The target is a helix-turn-helix protein from Anatilimnocola aggregata.

Target sequence: MSLEDQLRTAIKDSGQPGLAIAKATGVSQPAISRFLSGEDIRFSAASKLAEYFGLELRPVDQKAKKPAPKR

Starting antibody Fv, with the heavy (H:) and light (L:) chains each numbered sequentially: VH: QVQLVQSGAEVKKPGASVKVSCRASGYSLYKKPMHWVRQAPGQGLEWMGWSVGISSRTNYTQKFQGRVTLTTDTSINTAYMELSRLRPDDTAVYYCARELVTQNDAVYFDPWGQGTLVTVSS VL: QSVLTQPPSASGSPGQSVTISCTGTSNDVGILDGVSWYQHHPGKAPKLMIYEVSKRASGVPDRFSGSKSGNTASLTVSGLQAEDEADYYCNSHLENDKEVFGGGTKLTVL

Structure prediction before any mutation:
């Protein structure tokens, strides 16, 4: 899932009114609406939205292949 | 239960400043704006502005530009309204109120603080 | 001057119905779509009665109702009781994240 899709999902799953998010974050309501419809958003705005929803960028963990369970 | 508890009454002279506090319990001021509304004697309710904790964002009516400072201290879950260069016509009861928003972006206020009387007299 | 206009007073006898109006400017279509109403008894905090035009706040009796037509929102108090004597205010959200209250209506129960 792309970073954009993860953020869109967080906004939609929150069930919060767009006005409430916009007022708290300073990201305009039209920008949020266009973003939810699939348009790009400035990275600075995405950063404010991510902070509001408690999201952060993390390095992808190096995968460790788990051994198959013994029978 | 959500409660808003305001600081006590104040008596000030013209030219001074006042800082009224509003402590919230039962929810966090981090993401929720706190609004301030006042009522002068014989007058109606007058909206002053709001502040929110997650950002330094605030808004207020033009009437108070340059005189009002609205802040939120999330570490003690308390909002503040500071009004400077006080005049006798700033005598009023000052209320804080929690903002709520519906899915259709209707804004309303519930609950309100108990009010803080600020008297400005010479 | 407020962009929301209320009559300064209204009155009725116990058991009657009284309607308080809140009129917005004709230039702002939808200014009243999110209107809320507050009851204010002297010495107490304002109390939410109605939000989003017609939704009753928790614990508010059914005799309080809200409606809207065009640029006018209405609060109707039916079965008027002595404790309904108070000031009533409408509130609307404005563009640019500001709010406005009507001038208030003093409701007297005769």
């Amino acid at each position: 899932m792309s970073l954009e899709d993860q953020l869109r999902t967080a906004i939609k799953d929150s069930g919060q009114p767009g006005l409430a998010i916009a007022k708290a974050t300073g990201v305009s309501q039209p920008a949020i609406s266009r973003f939810l419809s699939g348009e790009d958003i400035r990275f600075s705005a995405a950063s404010k939205l991510a902070e509001y929803f408690g999201l952060e960028l993390r390095p992808v963990d190096q995968k460790a292949k788990k051994p198959a369970p013994k029978r | 239960q959500v409660q808003l508890v305001q600081s006590g009454a104040e008596v000030k002279k013209p030219g001074a400043s006042v800082k009224v506090s509003c402590r919230a319990s039962g929810y966090s001021l981090y993401k929720k704006p706190m609004h301030w509304v006042r009522q002068a004697p014989g007058q109606g309710l007058e909206w002053m502005g709001w502040s929110v904790g997650i950002s330094s964002r605030t808004n207020y009516t033009q009437k108070f530009q340059g005189r009002v400072t609205l802040t939120t201290d999330t570490s003690i879950n308390t909002a503040y309204m500071e009004l400077s260069r006080l005049r006798p016509d700033d005598t009023a009861v000052y209320y804080c109120a929690r903002e709520l928003v519906t899915q259709n972006d209707a804004v309303y206020f519930d609950p309100w603080g108990q009010g803080t009387l600020v008297t400005v007299s010479s | 001057q407020s962009v929301l206009t209320q009559p300064p007073s209204a009155s009725g006898s116990p058991g009657q119905s009284v309607t308080i109006s809140c009129t917005g400017t004709s230039n702002d279509v939808g200014i009243l779509d999110g209107v809320s109403w507050y009851q204010h008894h002297p010495g107490k905090a304002p109390k939410l009665m109605i939000y989003e035009v017609s939704k009753r706040a928790s614990g508010v009796p059914d005799r309080f109702s809200g409606s809207k037509s065009g640029n006018t929102a209405s609060l109707t108090v039916s079965g008027l009781q002595a404790e309904d004597e108070a000031d009533y205010y409408c509130n609307s959200h404005l563009e640019n994240d500001k709010e406005v209250f009507g001038g208030g209506t003093k409701l007297t129960v005769l």

Every structure and binding outcome here is a computed prediction, not a measurement.

## Step 1: H:Q103

What would you expect H:Q103->W to do to binding?

Result: A predicted decline.

In CDR-H3, H:Q103 hydrogen-bonds to the backbone of G15, in a target loop. With tryptophan, the complex cannot be modelled reliably. The rigid ring may be too bulky for a spot that suits a flexible, polar side chain. The starting design remains the current lead.

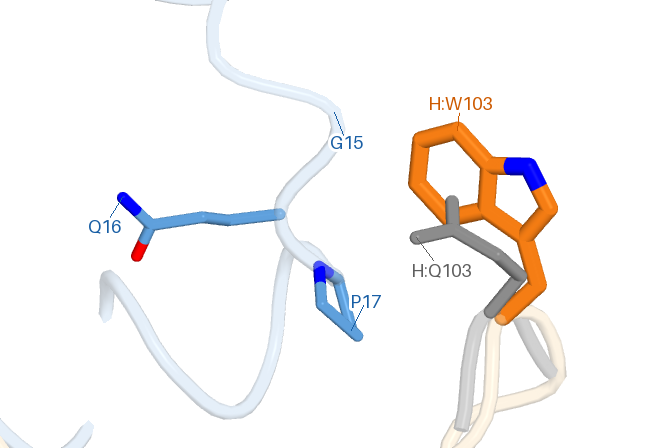
H:Q103->W beside target G15, Q16 and P17, with the old side chain gray, the new one orange and the target's residues blue. Each close-up shows one of several predicted models, with close polar atoms joined by dashes; only those that persist from model to model count as bonds in the text.

## Step 2: L:G30

Does L:G30->R make the binder less effective?

Result: No, it is predicted to be far more effective.

Neither glycine nor arginine keeps a steady hold on the target from this CDR-L1 position, so direct contacts don't explain the gain. This variant becomes the current lead.

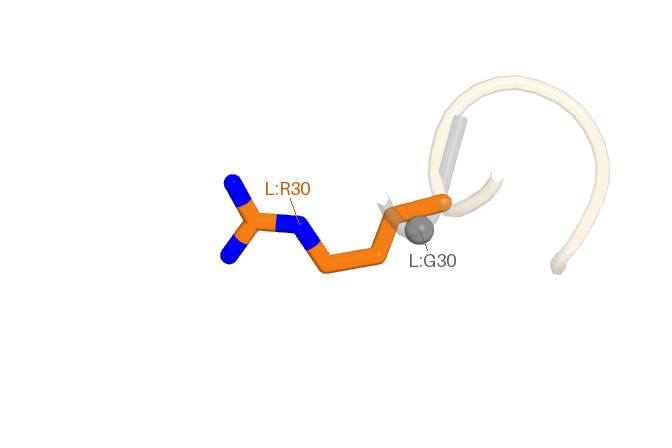
Close-up of L:G30->R, with no target residue near enough to draw.

## Step 3: H:S55, H:R57 and L:D97

Does a variant with H:S55->I, H:R57->Y and L:D97->V at least match the current lead?

Result: No, its predicted binding falls far short.

In CDR-H2, H:S55 and H:R57 hydrogen-bond to the backbone of target A24 and K23 respectively, and H:R57 rests against G26. In CDR-L3, L:D97 lies against K23. The variant has no dependable pose. Greasier side chains probably suit this polar helix end poorly, though no single replacement can be blamed.

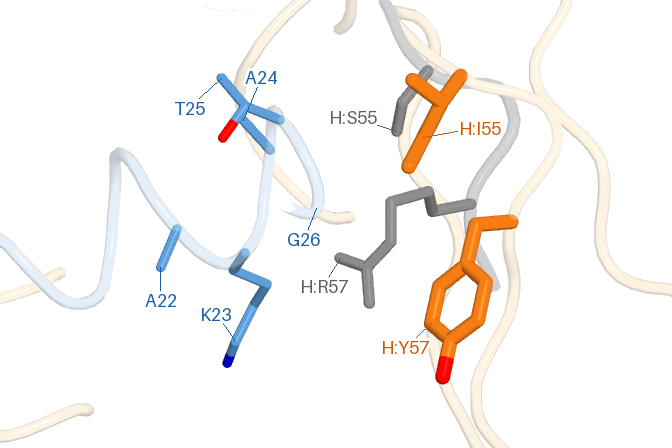
H:R57->Y and H:S55->I laid onto the earlier design's pose, beside target A22 through G26.

## Step 4: H:Y30, H:I54 and H:V101

What would you anticipate from combining H:Y30->R, H:I54->V and H:V101->F?

Result: A large drop in predicted binding.

In the current lead, H:Y30 of CDR-H1 hydrogen-bonds to target E51 and touches R71. H:I54 of CDR-H2 nestles against A24, E51 and Y52, while H:V101 of CDR-H3 covers P17, L19 and A20. The variant's placement is uncertain. Repulsion from R71, a shorter valine or a crowded phenylalanine could each contribute.

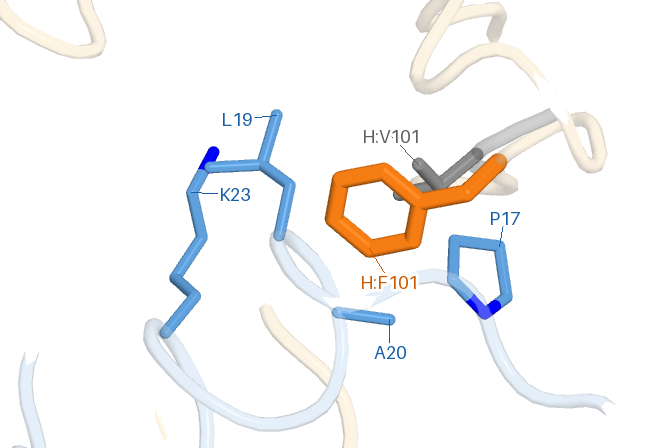
H:V101->F beside target P17, L19, A20 and K23.

## Step 5: L:S54

Does L:S54->T weaken the binder?

Result: No, it is predicted to be about equally effective.

The replacement adds a methyl group in CDR-L2, where neither residue consistently reaches the target. The current lead keeps its serine.

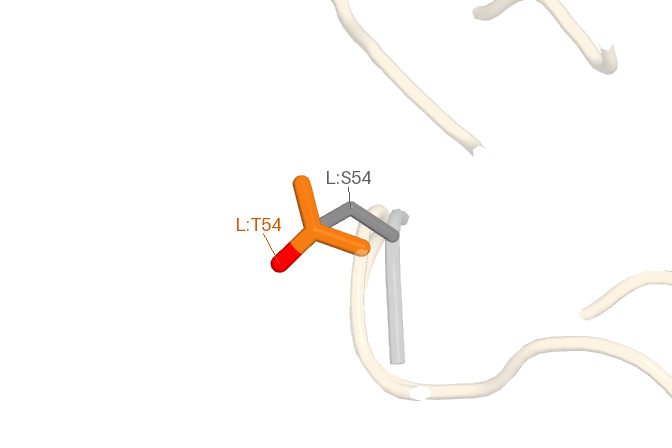
Close-up of L:S54->T, with no target residue in range.

## Step 6: H:P33

If the bar is the current lead, does H:P33->L clear it?

Result: Yes, and it is predicted to surpass it.

Proline at this CDR-H1 position touches target K23, while leucine reaches A24 as well. The longer hydrophobic side chain plausibly fits better against the lysine's carbon stem and the alanine's methyl. Elsewhere, L:H93 gains contact with K23, and H:Y30 loses its hydrogen bond to E51. The leucine joins the current lead.

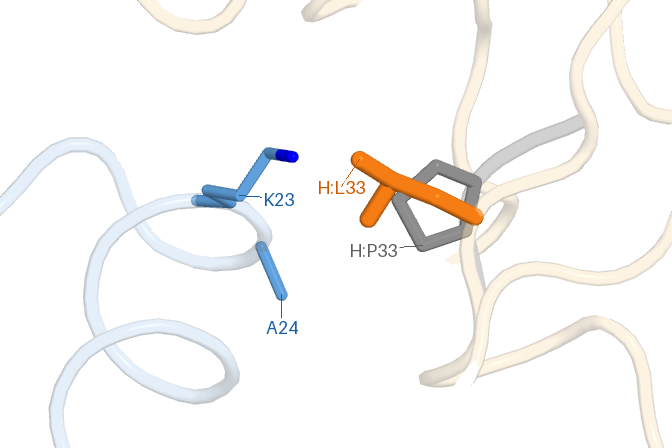
H:P33->L beside target K23 and A24.

## Step 7: H:M34

How would you expect binding to respond to H:M34->V?

Result: Essentially no predicted change.

Although next to H:L33 in CDR-H1, this position has no lasting target contact with either hydrophobic residue. The current lead stays as it is.

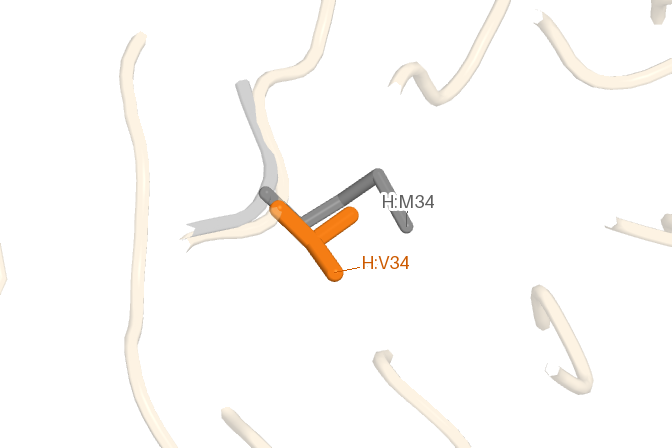
Close-up of H:M34->V, with no target residue nearby.

## Step 8: H:R57

Does H:R57->D leave the binder less effective?

Result: Yes, far less effective in the prediction.

Arginine hydrogen-bonds to the backbone of target K23 and lies against G26. Aspartate only grazes T25 and G26. Helix ends expose backbone carbonyls, which likely favor a long, positive hydrogen-bond donor over a short acid. H:R57 stays.

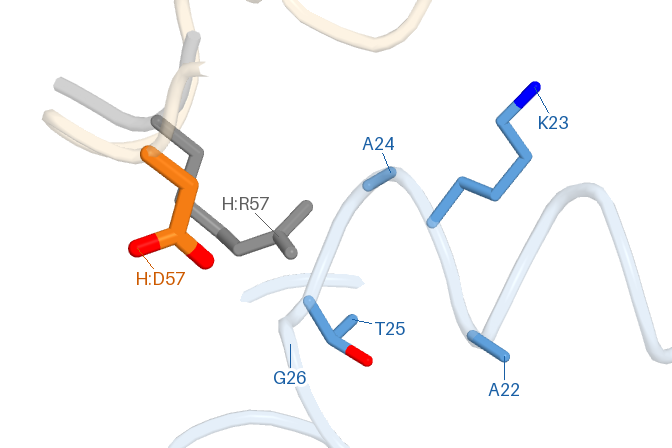
H:R57->D beside target A22 through G26.

## Step 9: H:L29

Is the H:L29->I variant at least as good as the current lead?

Result: Yes, it roughly matches it in predicted binding.

Neither isomer engages the target steadily from this CDR-H1 position. Neighboring H:Y30 regains its hydrogen bond to target E51 with no clear benefit, suggesting that this bond is not decisive. The replacement is not carried forward.

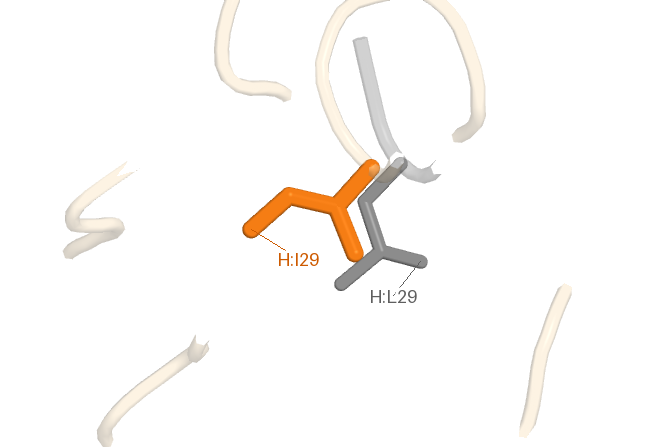
Close-up of H:L29->I, with no target residue close enough to show.

## Step 10: H:L33

If you tried H:L33->D, what would you anticipate?

Result: A steep predicted decline.

Leucine sits against target K23 and A24, whereas aspartate yields no trustworthy pose. An acid might seem a natural partner for lysine, but both proline and leucine fare better here. The position probably faces the nonpolar stem of K23, where burying a charge is costly. H:L33 stays.

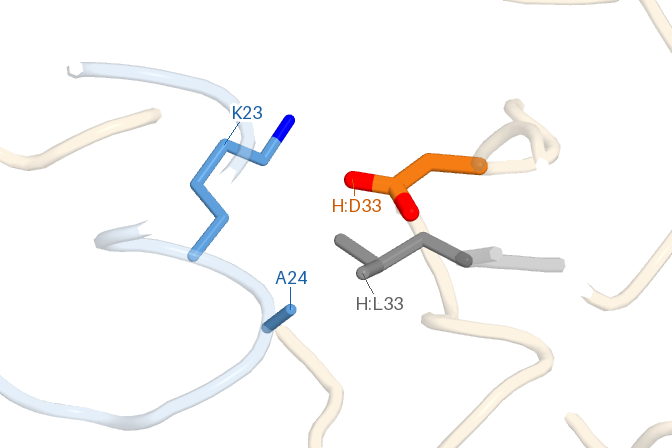
H:L33->D beside target K23 and A24.

## Step 11: H:V101

Does H:V101->A reduce the binder's effectiveness?

Result: Yes, predicted binding is much weaker.

Valine spans target P17, L19 and A20, where a loop runs into a helix. Alanine reaches only P17, and H:E99 also stops packing against K23. The smaller side chain probably leaves this nonpolar patch underfilled, and the current lead keeps valine.

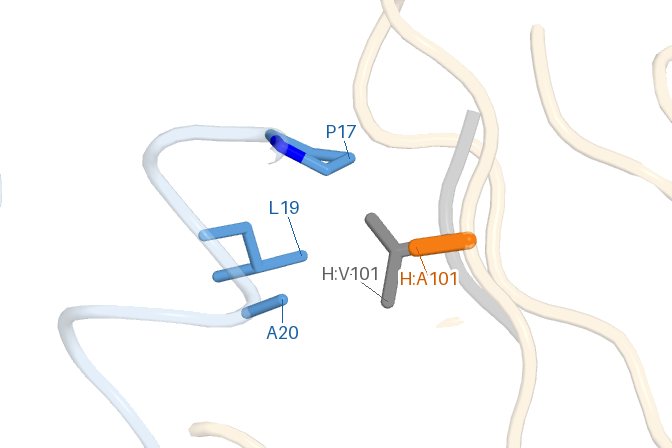
H:V101->A beside target P17, L19 and A20.

## Step 12: H:V101

Does H:V101->T measure up to the current lead?

Result: Yes, the two are predicted to be about level.

Threonine has valine's branched shape and preserves the contacts with target P17, L19 and A20. H:E99 again loses its packing against K23, so that loss is unlikely to explain alanine's result. Shape seems to matter more here than strict hydrophobicity. The current lead is unchanged.

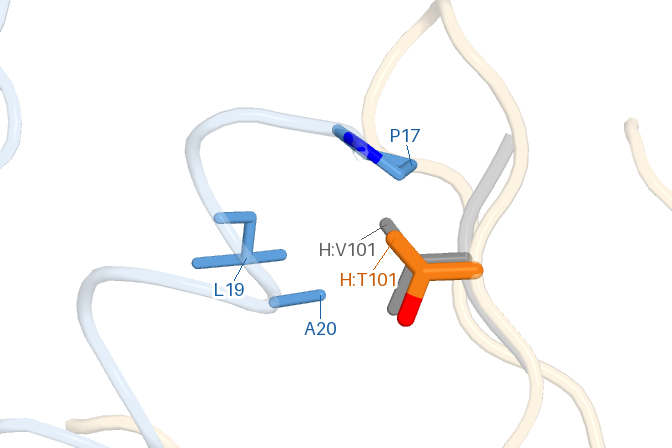
H:V101->T beside target P17, L19 and A20.

## Step 13: H:M34, H:G53 and L:N96

What outcome would you expect from H:M34->V, H:G53->A and L:N96->D together?

Result: A predicted improvement.

These positions, in CDR-H1, CDR-H2 and CDR-L3, make no steady target contact before or after, so the cause is unclear. H:M34->V alone was neutral, which suggests a role for the others or for the combination. All three enter the current lead.

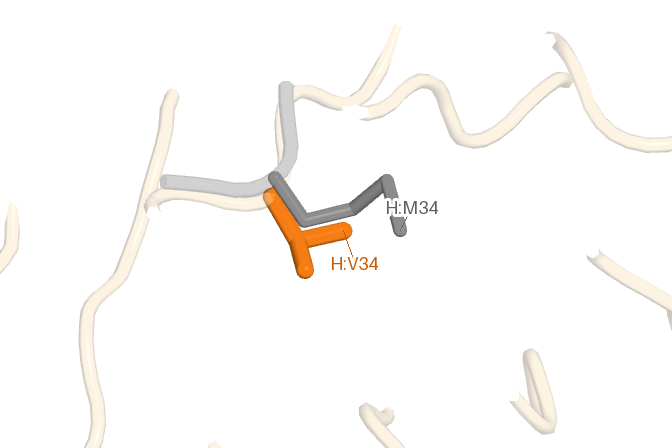
Close-up of H:M34->V, with no target residue within drawing range.

## Step 14: H:I54, H:E99 and H:Q103

Do H:I54->K, H:E99->H and H:Q103->H together make the binder less effective?

Result: Yes, by a wide predicted margin.

H:I54 fits against target A24, E51 and Y52. In CDR-H3, H:E99 forms a salt bridge with K23, and H:Q103 bonds to the G15 backbone. The variant has no reliable binding arrangement and is set aside. Putting charge into a hydrophobic contact and removing the partner of K23 are plausible costs, but the effects cannot be separated.

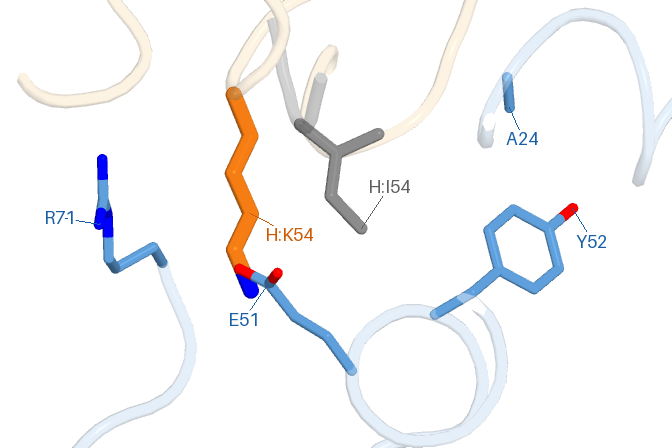
H:I54->K laid onto the earlier design's pose, beside target A24, E51, Y52 and R71.

## Step 15: L:H93

Can L:H93->E hold its own against the current lead?

Result: Yes, it is predicted to bind about as well.

Histidine in CDR-L3 leans on target L19, while glutamate instead forms a salt bridge with K23. The new pairing may simply offset the lost packing, especially as H:E99 already partners that lysine. The histidine is kept.

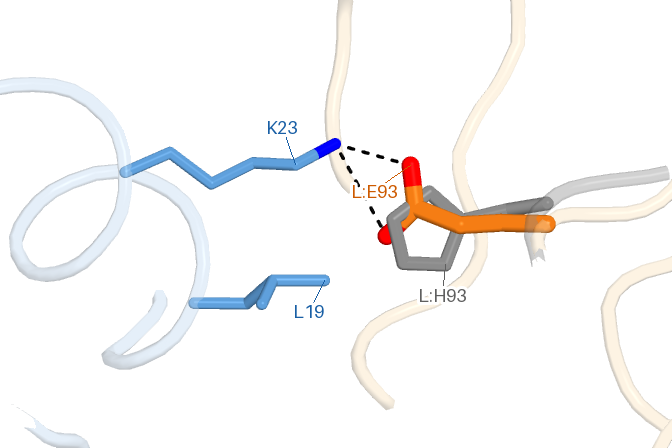
L:H93->E beside target L19 and K23.

## Step 16: L:I31, L:H93 and L:E95

What would you anticipate from L:I31->G, L:H93->E and L:E95->S in one variant?

Result: Little or no predicted change.

L:E93 again trades contact with target L19 for a salt bridge to K23. The other positions, in CDR-L1 and CDR-L3, have no consistent target contact either way, which may be why smaller residues are tolerated. None is carried forward.

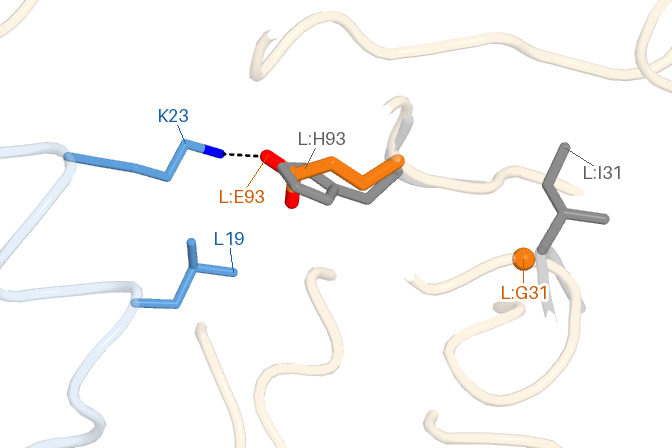
L:H93->E and L:I31->G, with target L19 and K23.

## What the target wants

The best design comes from step 13 and is predicted to bind far better than the start, with a confidently modelled interface. It carries L:G30->R, H:P33->L, H:M34->V, H:G53->A and L:N96->D.

Final sequence: VH: QVQLVQSGAEVKKPGASVKVSCRASGYSLYKKLVHWVRQAPGQGLEWMGWSVAISSRTNYTQKFQGRVTLTTDTSINTAYMELSRLRPDDTAVYYCARELVTQNDAVYFDPWGQGTLVTVSS VL: QSVLTQPPSASGSPGQSVTISCTGTSNDVRILDGVSWYQHHPGKAPKLMIYEVSKRASGVPDRFSGSKSGNTASLTVSGLQAEDEADYYCNSHLEDDKEVFGGGTKLTVL

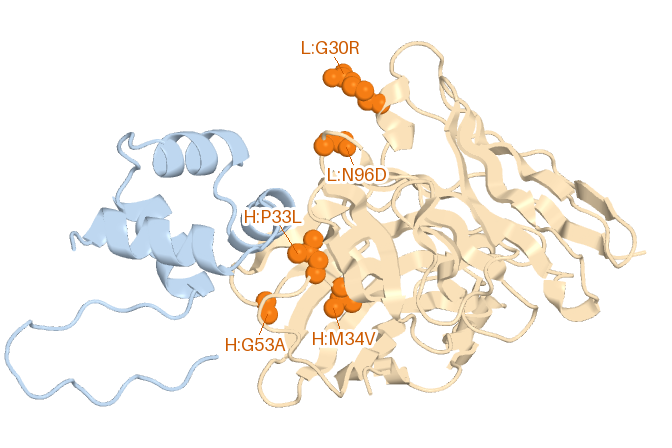
The final complex, with the target pale blue, the binder pale orange and the side chains that differ from the start as orange spheres.

The predictions favor surrounding target K23 with nonpolar side chains from H:L33 and H:W50, with H:E99 pairing its charge and L:D97 alongside. They favor a long donor at H:R57 for the helix end, and a small branched residue, valine or threonine, at H:101 over P17, L19 and A20.

Around this core, the modelled interface uses hydrophobic H:V52 and H:I54 against target A24, with H:Y30 and H:K31 engaging E51 and Y52. Polar H:S55, H:Q103 and H:D105 bond to the backbone of A24, G15 and L19, respectively. Most of these positions were not varied alone, so their individual importance is uncertain.

The predictions also favor keeping L:R30 and the step 13 trio, though contacts don't explain why. They argue against aspartate at H:33 or H:57, alanine at H:101 and tryptophan at H:103.